Scientist: A lone cysteine sits among the helical residues of this site on our target, an acylphosphatase from Lactobacillaceae. The binder is a nanobody, numbered sequentially along its chain rather than by an antibody scheme.

The target sequence is MRAVTLQASGRVQGVGFRWATKVAADKCGVNGIVRNLMDGSVFIEAEGEDQRVQVFIDVIKQSPTDFGKVNKLIVNDVEPQNYHNFRITN

The starting binder is EVQLVESGGGLVKPGGSLRLSCAASGRTFSIKAMAWFRQAPGKEREFVSAITSDGSTYYADSVKGRFTISRDNAKNSLYLQMNSLRAEDTAVYYCAATIYNVPASLRELYDYWGQGTLVTVSS

Colleague: Every structure and binding outcome here comes from computation, and none from measurement. The starting binder, our first reference, mostly uses its CDR3 loop to cover the target's Cys28, Val55 and Val59, with salt bridges around them. Each mutant is built on the reference, the best design so far, and compared with it.

Scientist: What about Val102Tyr with Glu108Asp? In CDR3, Val102 rests against the target's Asp58, Val59 and Gln62, and Glu108 pairs with its Arg52.

Colleague: Predicted affinity is far lower. Tyr102 meets the target's Val55 and hydrogen-bonds to Asp58, but leaves Val59 and Gln62. The salt bridge disappears, and binder Leu106 loses target Cys28. These losses probably outweigh the new bond.

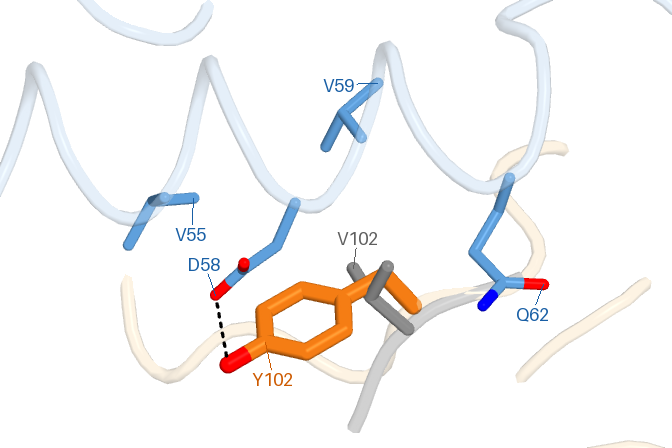
Val102Tyr, with the old side chain gray, the new one orange, and target Val55, Asp58, Val59 and Gln62 blue. The close-ups each come from a single predicted structure, whose polar contacts are dashed; the text follows the consensus of the predictions, so the two can differ.

Scientist: And Ala104Trp with Leu106Val? Ala104 grazes the target's Val55, while Leu106 nestles against its Cys28, Arg52 and Val55.

Colleague: The pair is predicted to weaken binding greatly. No reliable bound arrangement emerges, so crowding at 104 and a gap at 106 are only guesses.

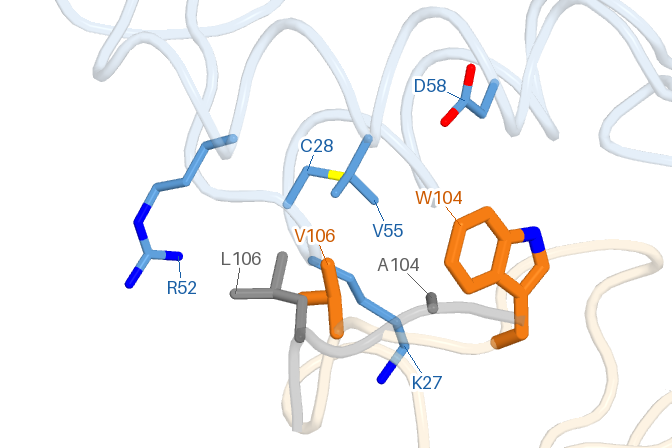
Ala104Trp and Leu106Val near target Cys28, Arg52 and Val55.

Scientist: Lys32 in CDR1 forms a salt bridge with target Asp66, and Tyr100 in CDR3 lies against target Ala24, Lys27, Val59 and Pro64. How do Lys32Glu and Tyr100Met fare?

Colleague: That mutant is far inferior by the score, and its placement is uncertain. Charge repulsion and the missing ring could both contribute.

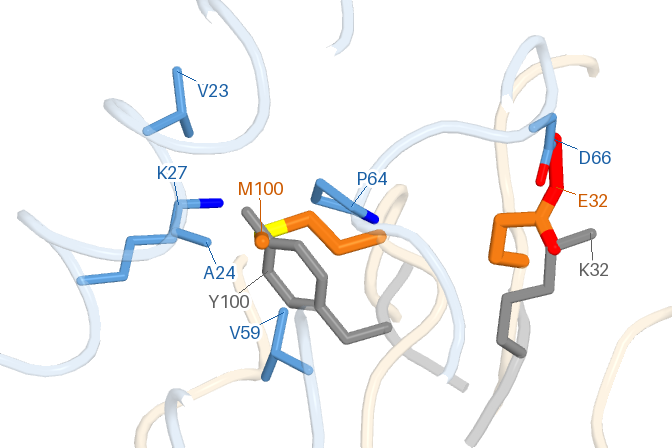
Lys32Glu and Tyr100Met with target Ala24, Lys27, Val59, Pro64 and Asp66.

Scientist: What does Arg107Glu do, at a CDR3 position with no lasting target contact?

Colleague: Predicted affinity is essentially unchanged, so the reference stays. Glutamate makes no lasting contact either, which may explain why the charge reversal is tolerated.

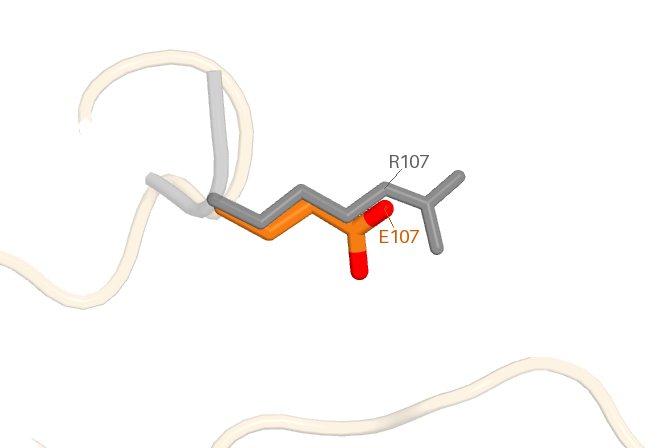
Arg107Glu, with no target residue near enough to draw.

Scientist: The binder's Ser105 hydrogen-bonds to target Gln51. What happens with Ser105Tyr?

Colleague: Predicted affinity is much lower, with no dependable binding geometry. Perhaps the loop, as it stands, cannot accommodate the ring.

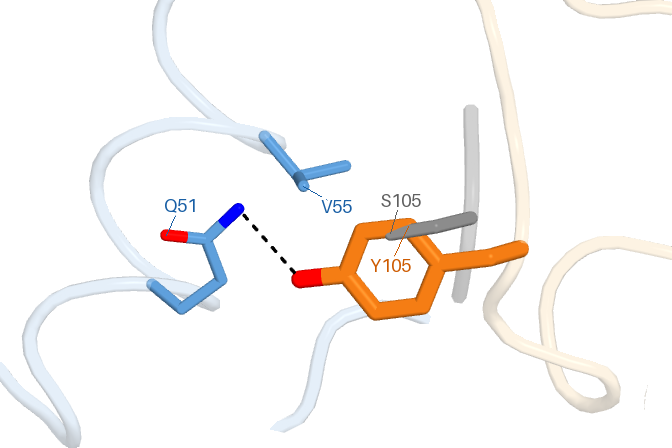
Ser105Tyr beside target Gln51 and Val55.

Scientist: Suppose Ser105Tyr comes with Ala104Ser, changing both the Gln51 partner and the residue grazing target Val55?

Colleague: This mutant is superior by the score and becomes the reference. Tyr105 keeps the hydrogen bond and lies against target Gln51 and Val55, while Ser104 still only grazes Val55. Tyrosine thus depends on its neighbour, possibly through loop shape, though the contacts don't show how.

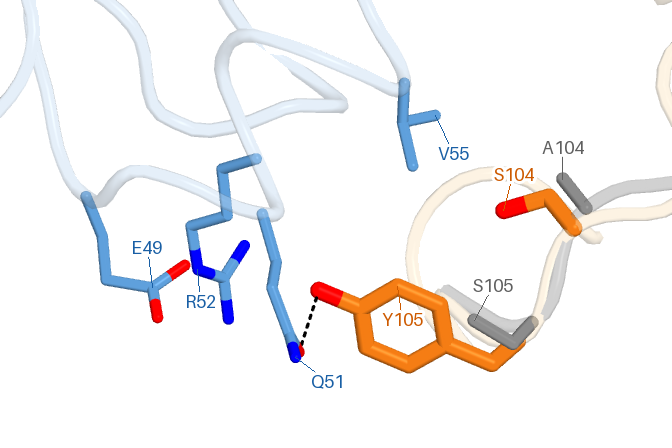
Ala104Ser and Ser105Tyr with target Glu49, Gln51, Arg52 and Val55.

Scientist: From there, what does Ser104Asp make of that light contact with target Val55?

Colleague: It is predicted to weaken binding sharply. Aspartate sits more firmly on Val55 but brings its negative charge close to the target's Asp58, so repulsion is the likely cost.

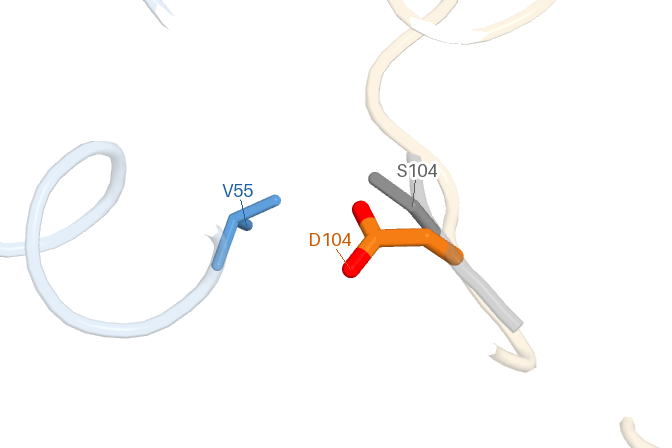
Ser104Asp next to target Val55.

Scientist: And Val102Thr, where valine now contacts target Asp58 and Val59?

Colleague: Predicted affinity is lower. Threonine only skims those two residues. It has nearly valine's shape, so swapping a methyl for a hydroxyl probably spoils a nonpolar fit.

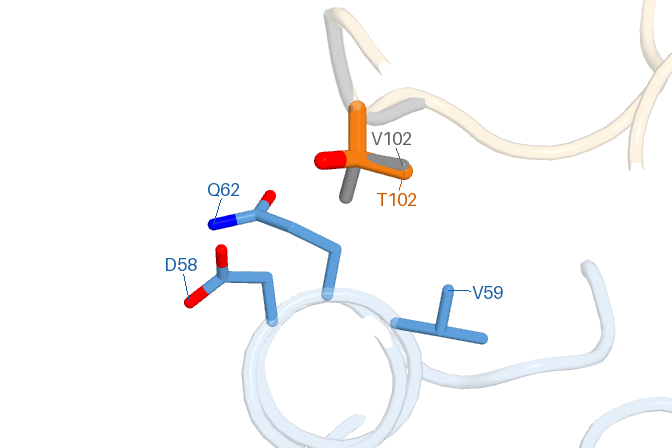
Val102Thr facing target Asp58, Val59 and Gln62.

Scientist: In the binder's CDR2, neither Thr52 nor Ser53 has a persistent target contact. What about Thr52Asn with Ser53Arg?

Colleague: Together they are predicted to strengthen binding, and both enter the reference. Neither new residue engages the target steadily, so the contacts leave this gain unexplained.

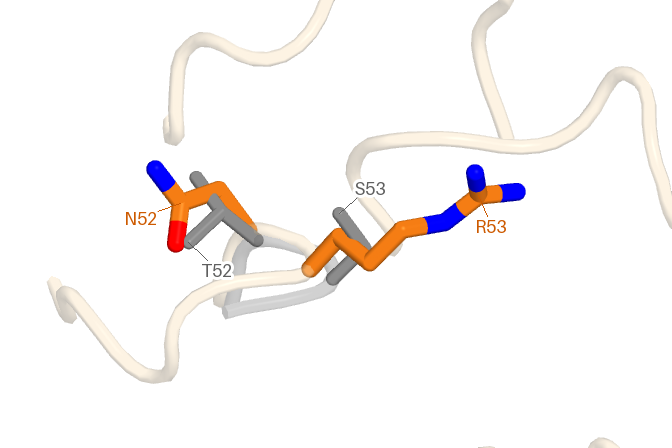
Thr52Asn and Ser53Arg, with no target residue within drawing range.

Scientist: How about Val102Leu with Leu106Lys? Valine touches target Asp58 and Val59, and leucine covers target Cys28, Arg52 and Val55.

Colleague: By the score this is far inferior, and the complex cannot be placed reliably. Lysine would bring charge onto a largely nonpolar patch beside Arg52, and Leu102 may fit poorly too.

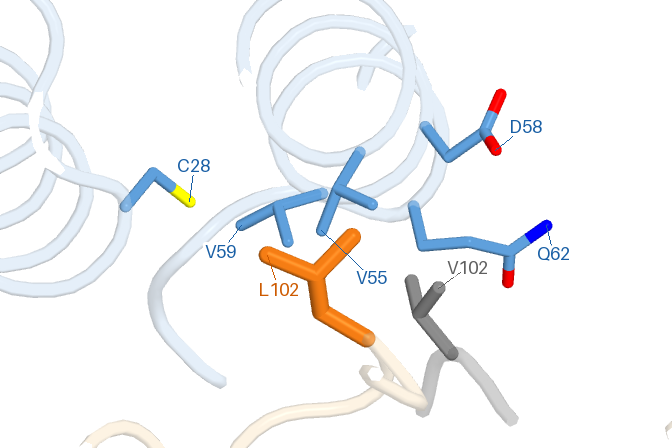
Val102Leu, overlaid on the earlier design's pose, with target Val55, Asp58, Val59 and Gln62.

Scientist: What does Leu106Ile do on that same target patch of Cys28, Arg52 and Val55?

Colleague: Predicted affinity is higher, making this the reference. Isoleucine keeps all three contacts. Binder Leu109 gains contact with target Cys28, and binder Glu108 trades its salt bridge to target Arg52 for packing against Lys27. Branching nearer the backbone may let the loop settle more snugly.

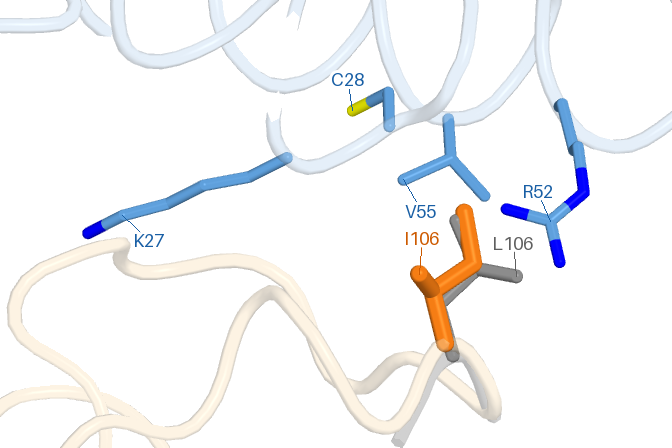
Leu106Ile among target Lys27, Cys28, Arg52 and Val55.

Scientist: And Ile106Arg, replacing the residue that now holds those three contacts?

Colleague: It is predicted to weaken binding severely, and no convincing complex emerges. A long, positive side chain probably suits neither the nonpolar surface nor the target's nearby Arg52.

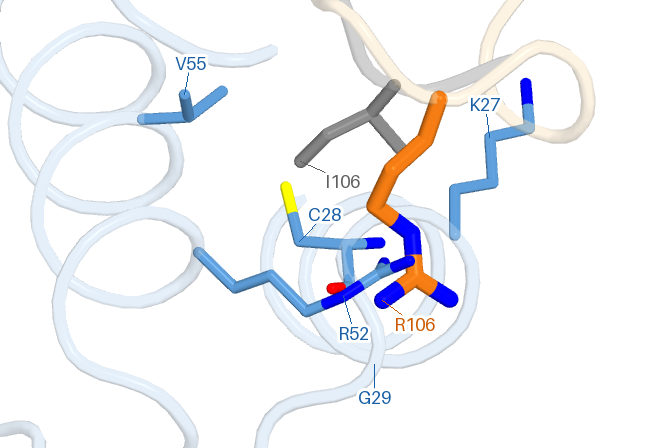
Ile106Arg, overlaid on the earlier design's pose, near target Lys27, Cys28, Arg52 and Val55.

Scientist: What about Tyr100Trp with Asp111Asn? Tyrosine spans target Ala24, Lys27, Val59 and Pro64, and aspartate forms a salt bridge with that lysine.

Colleague: The mutant is inferior by the score. Tryptophan retains those contacts, adds target Val23 and hydrogen-bonds to the Pro64 backbone, but Asn111 hardly reaches Lys27. Losing the salt bridge may outweigh whatever the larger ring offers, though the two effects aren't separated.

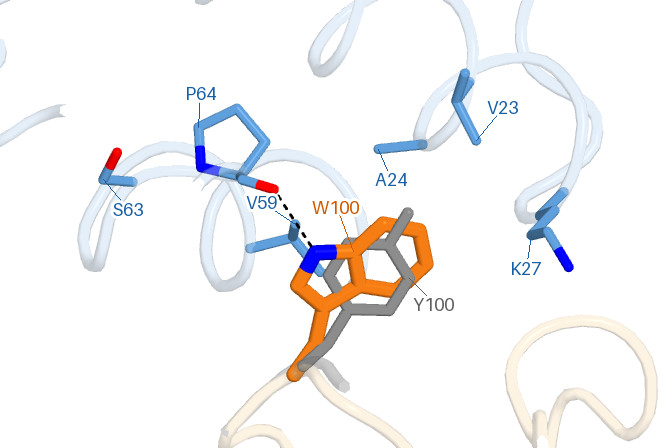
Tyr100Trp with target Val23, Ala24, Lys27, Val59 and Pro64.

Scientist: Suppose the same ring and salt bridge are changed by Tyr100Leu and Asp111Ser?

Colleague: Predicted affinity is far lower, without a trustworthy bound structure. Removing both a broad aromatic surface and a charge plausibly leaves too little to hold the region around target Lys27.

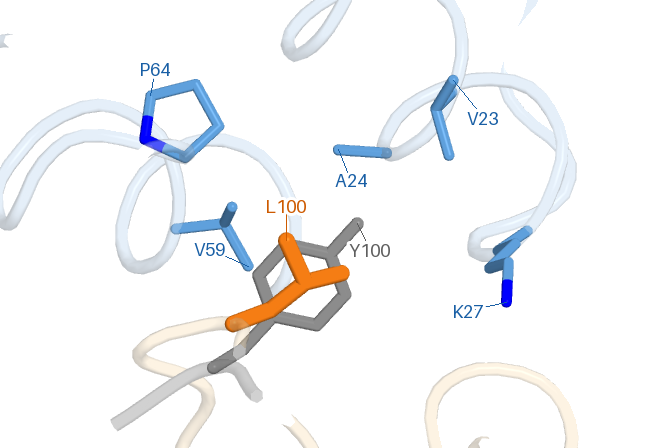
Tyr100Leu near target Ala24, Lys27, Val59 and Pro64.

Scientist: How does Val102Met fare, at valine's contact with target Asp58 and Val59?

Colleague: It is much inferior by the score. Methionine touches the same two residues, so contacts alone don't explain it. Compact valine may fit at less cost than a long, flexible chain.

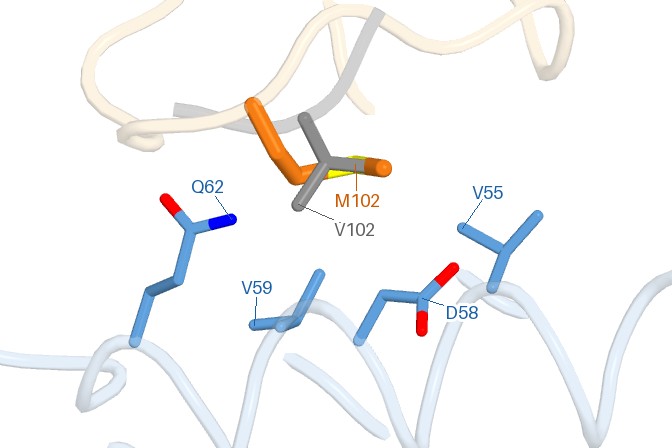
Val102Met beside target Val55, Asp58, Val59 and Gln62.

Scientist: Take Tyr100Leu with Ile106Leu, changing the ring between target Ala24 and Pro64 and the residue covering target Cys28, Arg52 and Val55. What follows?

Colleague: A far lower predicted affinity. Leu100 has no stable contact, and Leu106 misses Cys28. Binder Val102 gains target Gln62, and binder Glu108 returns from target Lys27 to Arg52. Leucine is already the less favored choice at 106, and the lost ring contacts probably add to the cost.

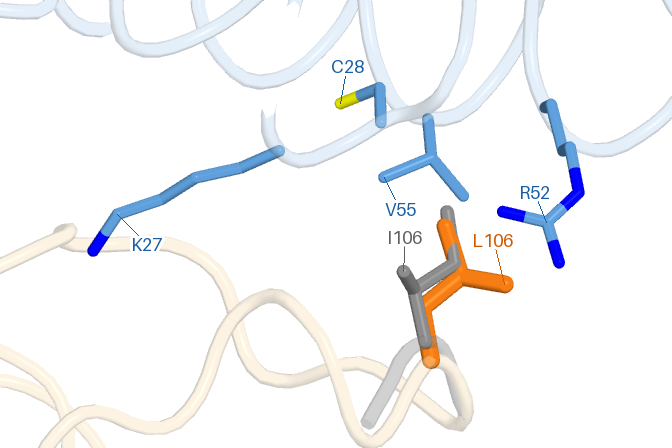
Ile106Leu with target Lys27, Cys28, Arg52 and Val55.

Scientist: Beside Tyr100 and its contacts around target Pro64, binder Asn101 hydrogen-bonds to target Gln62 through both backbone and side chain. What about Tyr100Met with Asn101Gln?

Colleague: They are predicted to weaken binding greatly, leaving the binder's position unsettled. Methionine lacks the flat ring, and glutamine's extra carbon could misalign the amide.

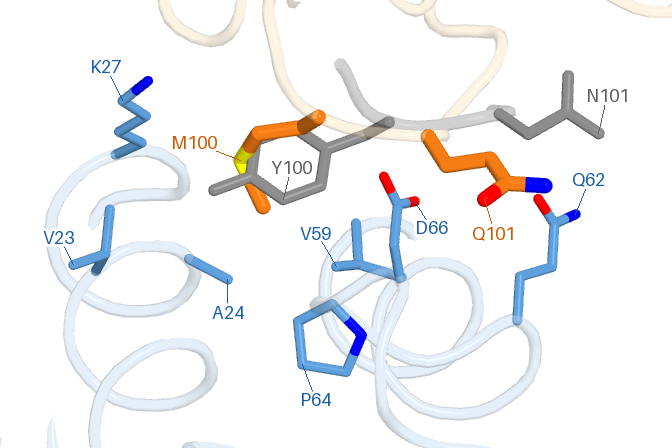
Tyr100Met and Asn101Gln near target Lys27, Val59, Gln62 and Pro64.

Scientist: And Tyr100Trp with Val102Leu, where both existing residues lean on target Val59?

Colleague: Predicted affinity is much lower, and no clear binding mode appears. Enlarging two side chains that share a contact may crowd it.

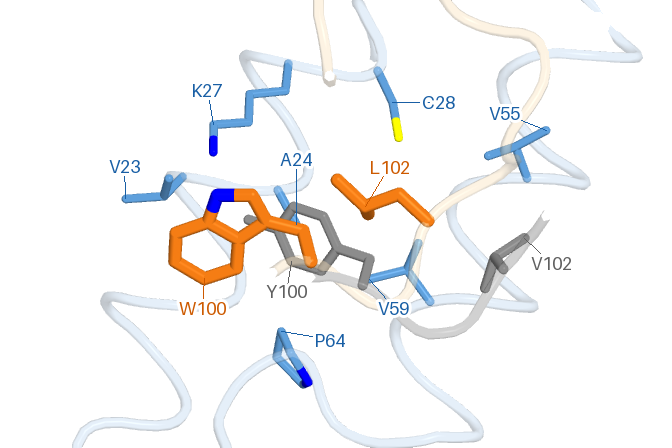
Tyr100Trp and Val102Leu, overlaid on the earlier design's pose, with target Ala24, Lys27, Val55, Val59 and Pro64.

Scientist: What of Tyr100Leu with Asn101Gly, replacing the ring against target Ala24, Lys27, Val59 and Pro64, and the amide bonded to target Gln62?

Colleague: That pair is far inferior by the score. Leu100 merely brushes Lys27, Gln62 and Pro64, while Gly101 grazes Gln62 without the hydrogen bonds. Reduced packing and a floppier loop are plausible causes.

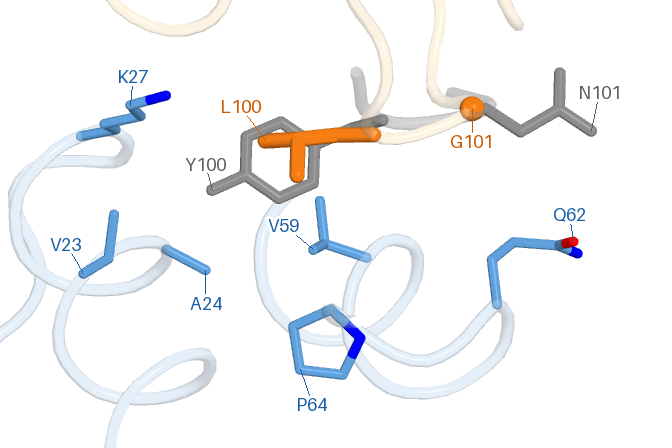
Tyr100Leu and Asn101Gly with target Ala24, Lys27, Val59, Gln62 and Pro64.

Scientist: Which design is best overall?

Colleague: The reference carrying Thr52Asn, Ser53Arg, Ala104Ser, Ser105Tyr and Leu106Ile. Its predicted affinity is far higher than the starting binder's, and its interface is modelled with confidence.

Its sequence is EVQLVESGGGLVKPGGSLRLSCAASGRTFSIKAMAWFRQAPGKEREFVSAINRDGSTYYADSVKGRFTISRDNAKNSLYLQMNSLRAEDTAVYYCAATIYNVPSYIRELYDYWGQGTLVTVSS

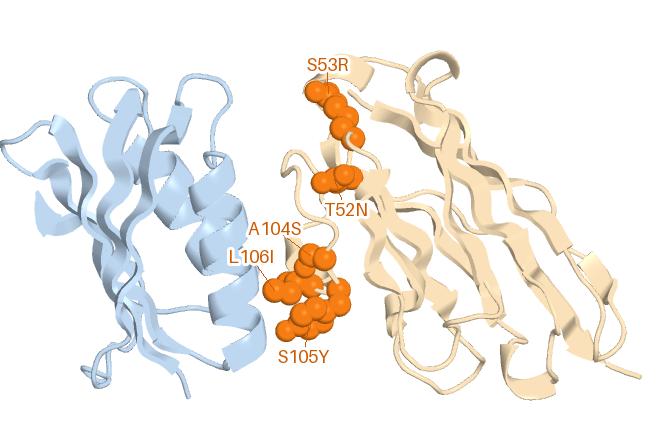
The final complex, with the target pale blue, the binder pale orange, and side chains that differ from the start as orange spheres.

Scientist: So what does this target want from a binder?

Colleague: The predictions favor a CDR3 with closely fitting, branched nonpolar side chains: Val102 against target Asp58 and Val59, and Ile106 against target Cys28, Arg52 and Val55, with binder Leu109 also covering the cysteine. They favor Tyr105 on target Gln51 when small, neutral Ser104 accompanies it, and the CDR2 pair Asn52 and Arg53 for reasons the contacts don't reveal.

They also favor keeping the binder's aromatic Tyr100, the hydrogen bonds from Asn101 to target Gln62, and the salt bridges from Lys32 to target Asp66 and Asp111 to target Lys27, although these positions change only in double mutants, so their individual worth is uncertain. The binder changes to avoid, by these predictions, are a polar or longer side chain at 102, a negative charge at 104, and a positive charge at 106.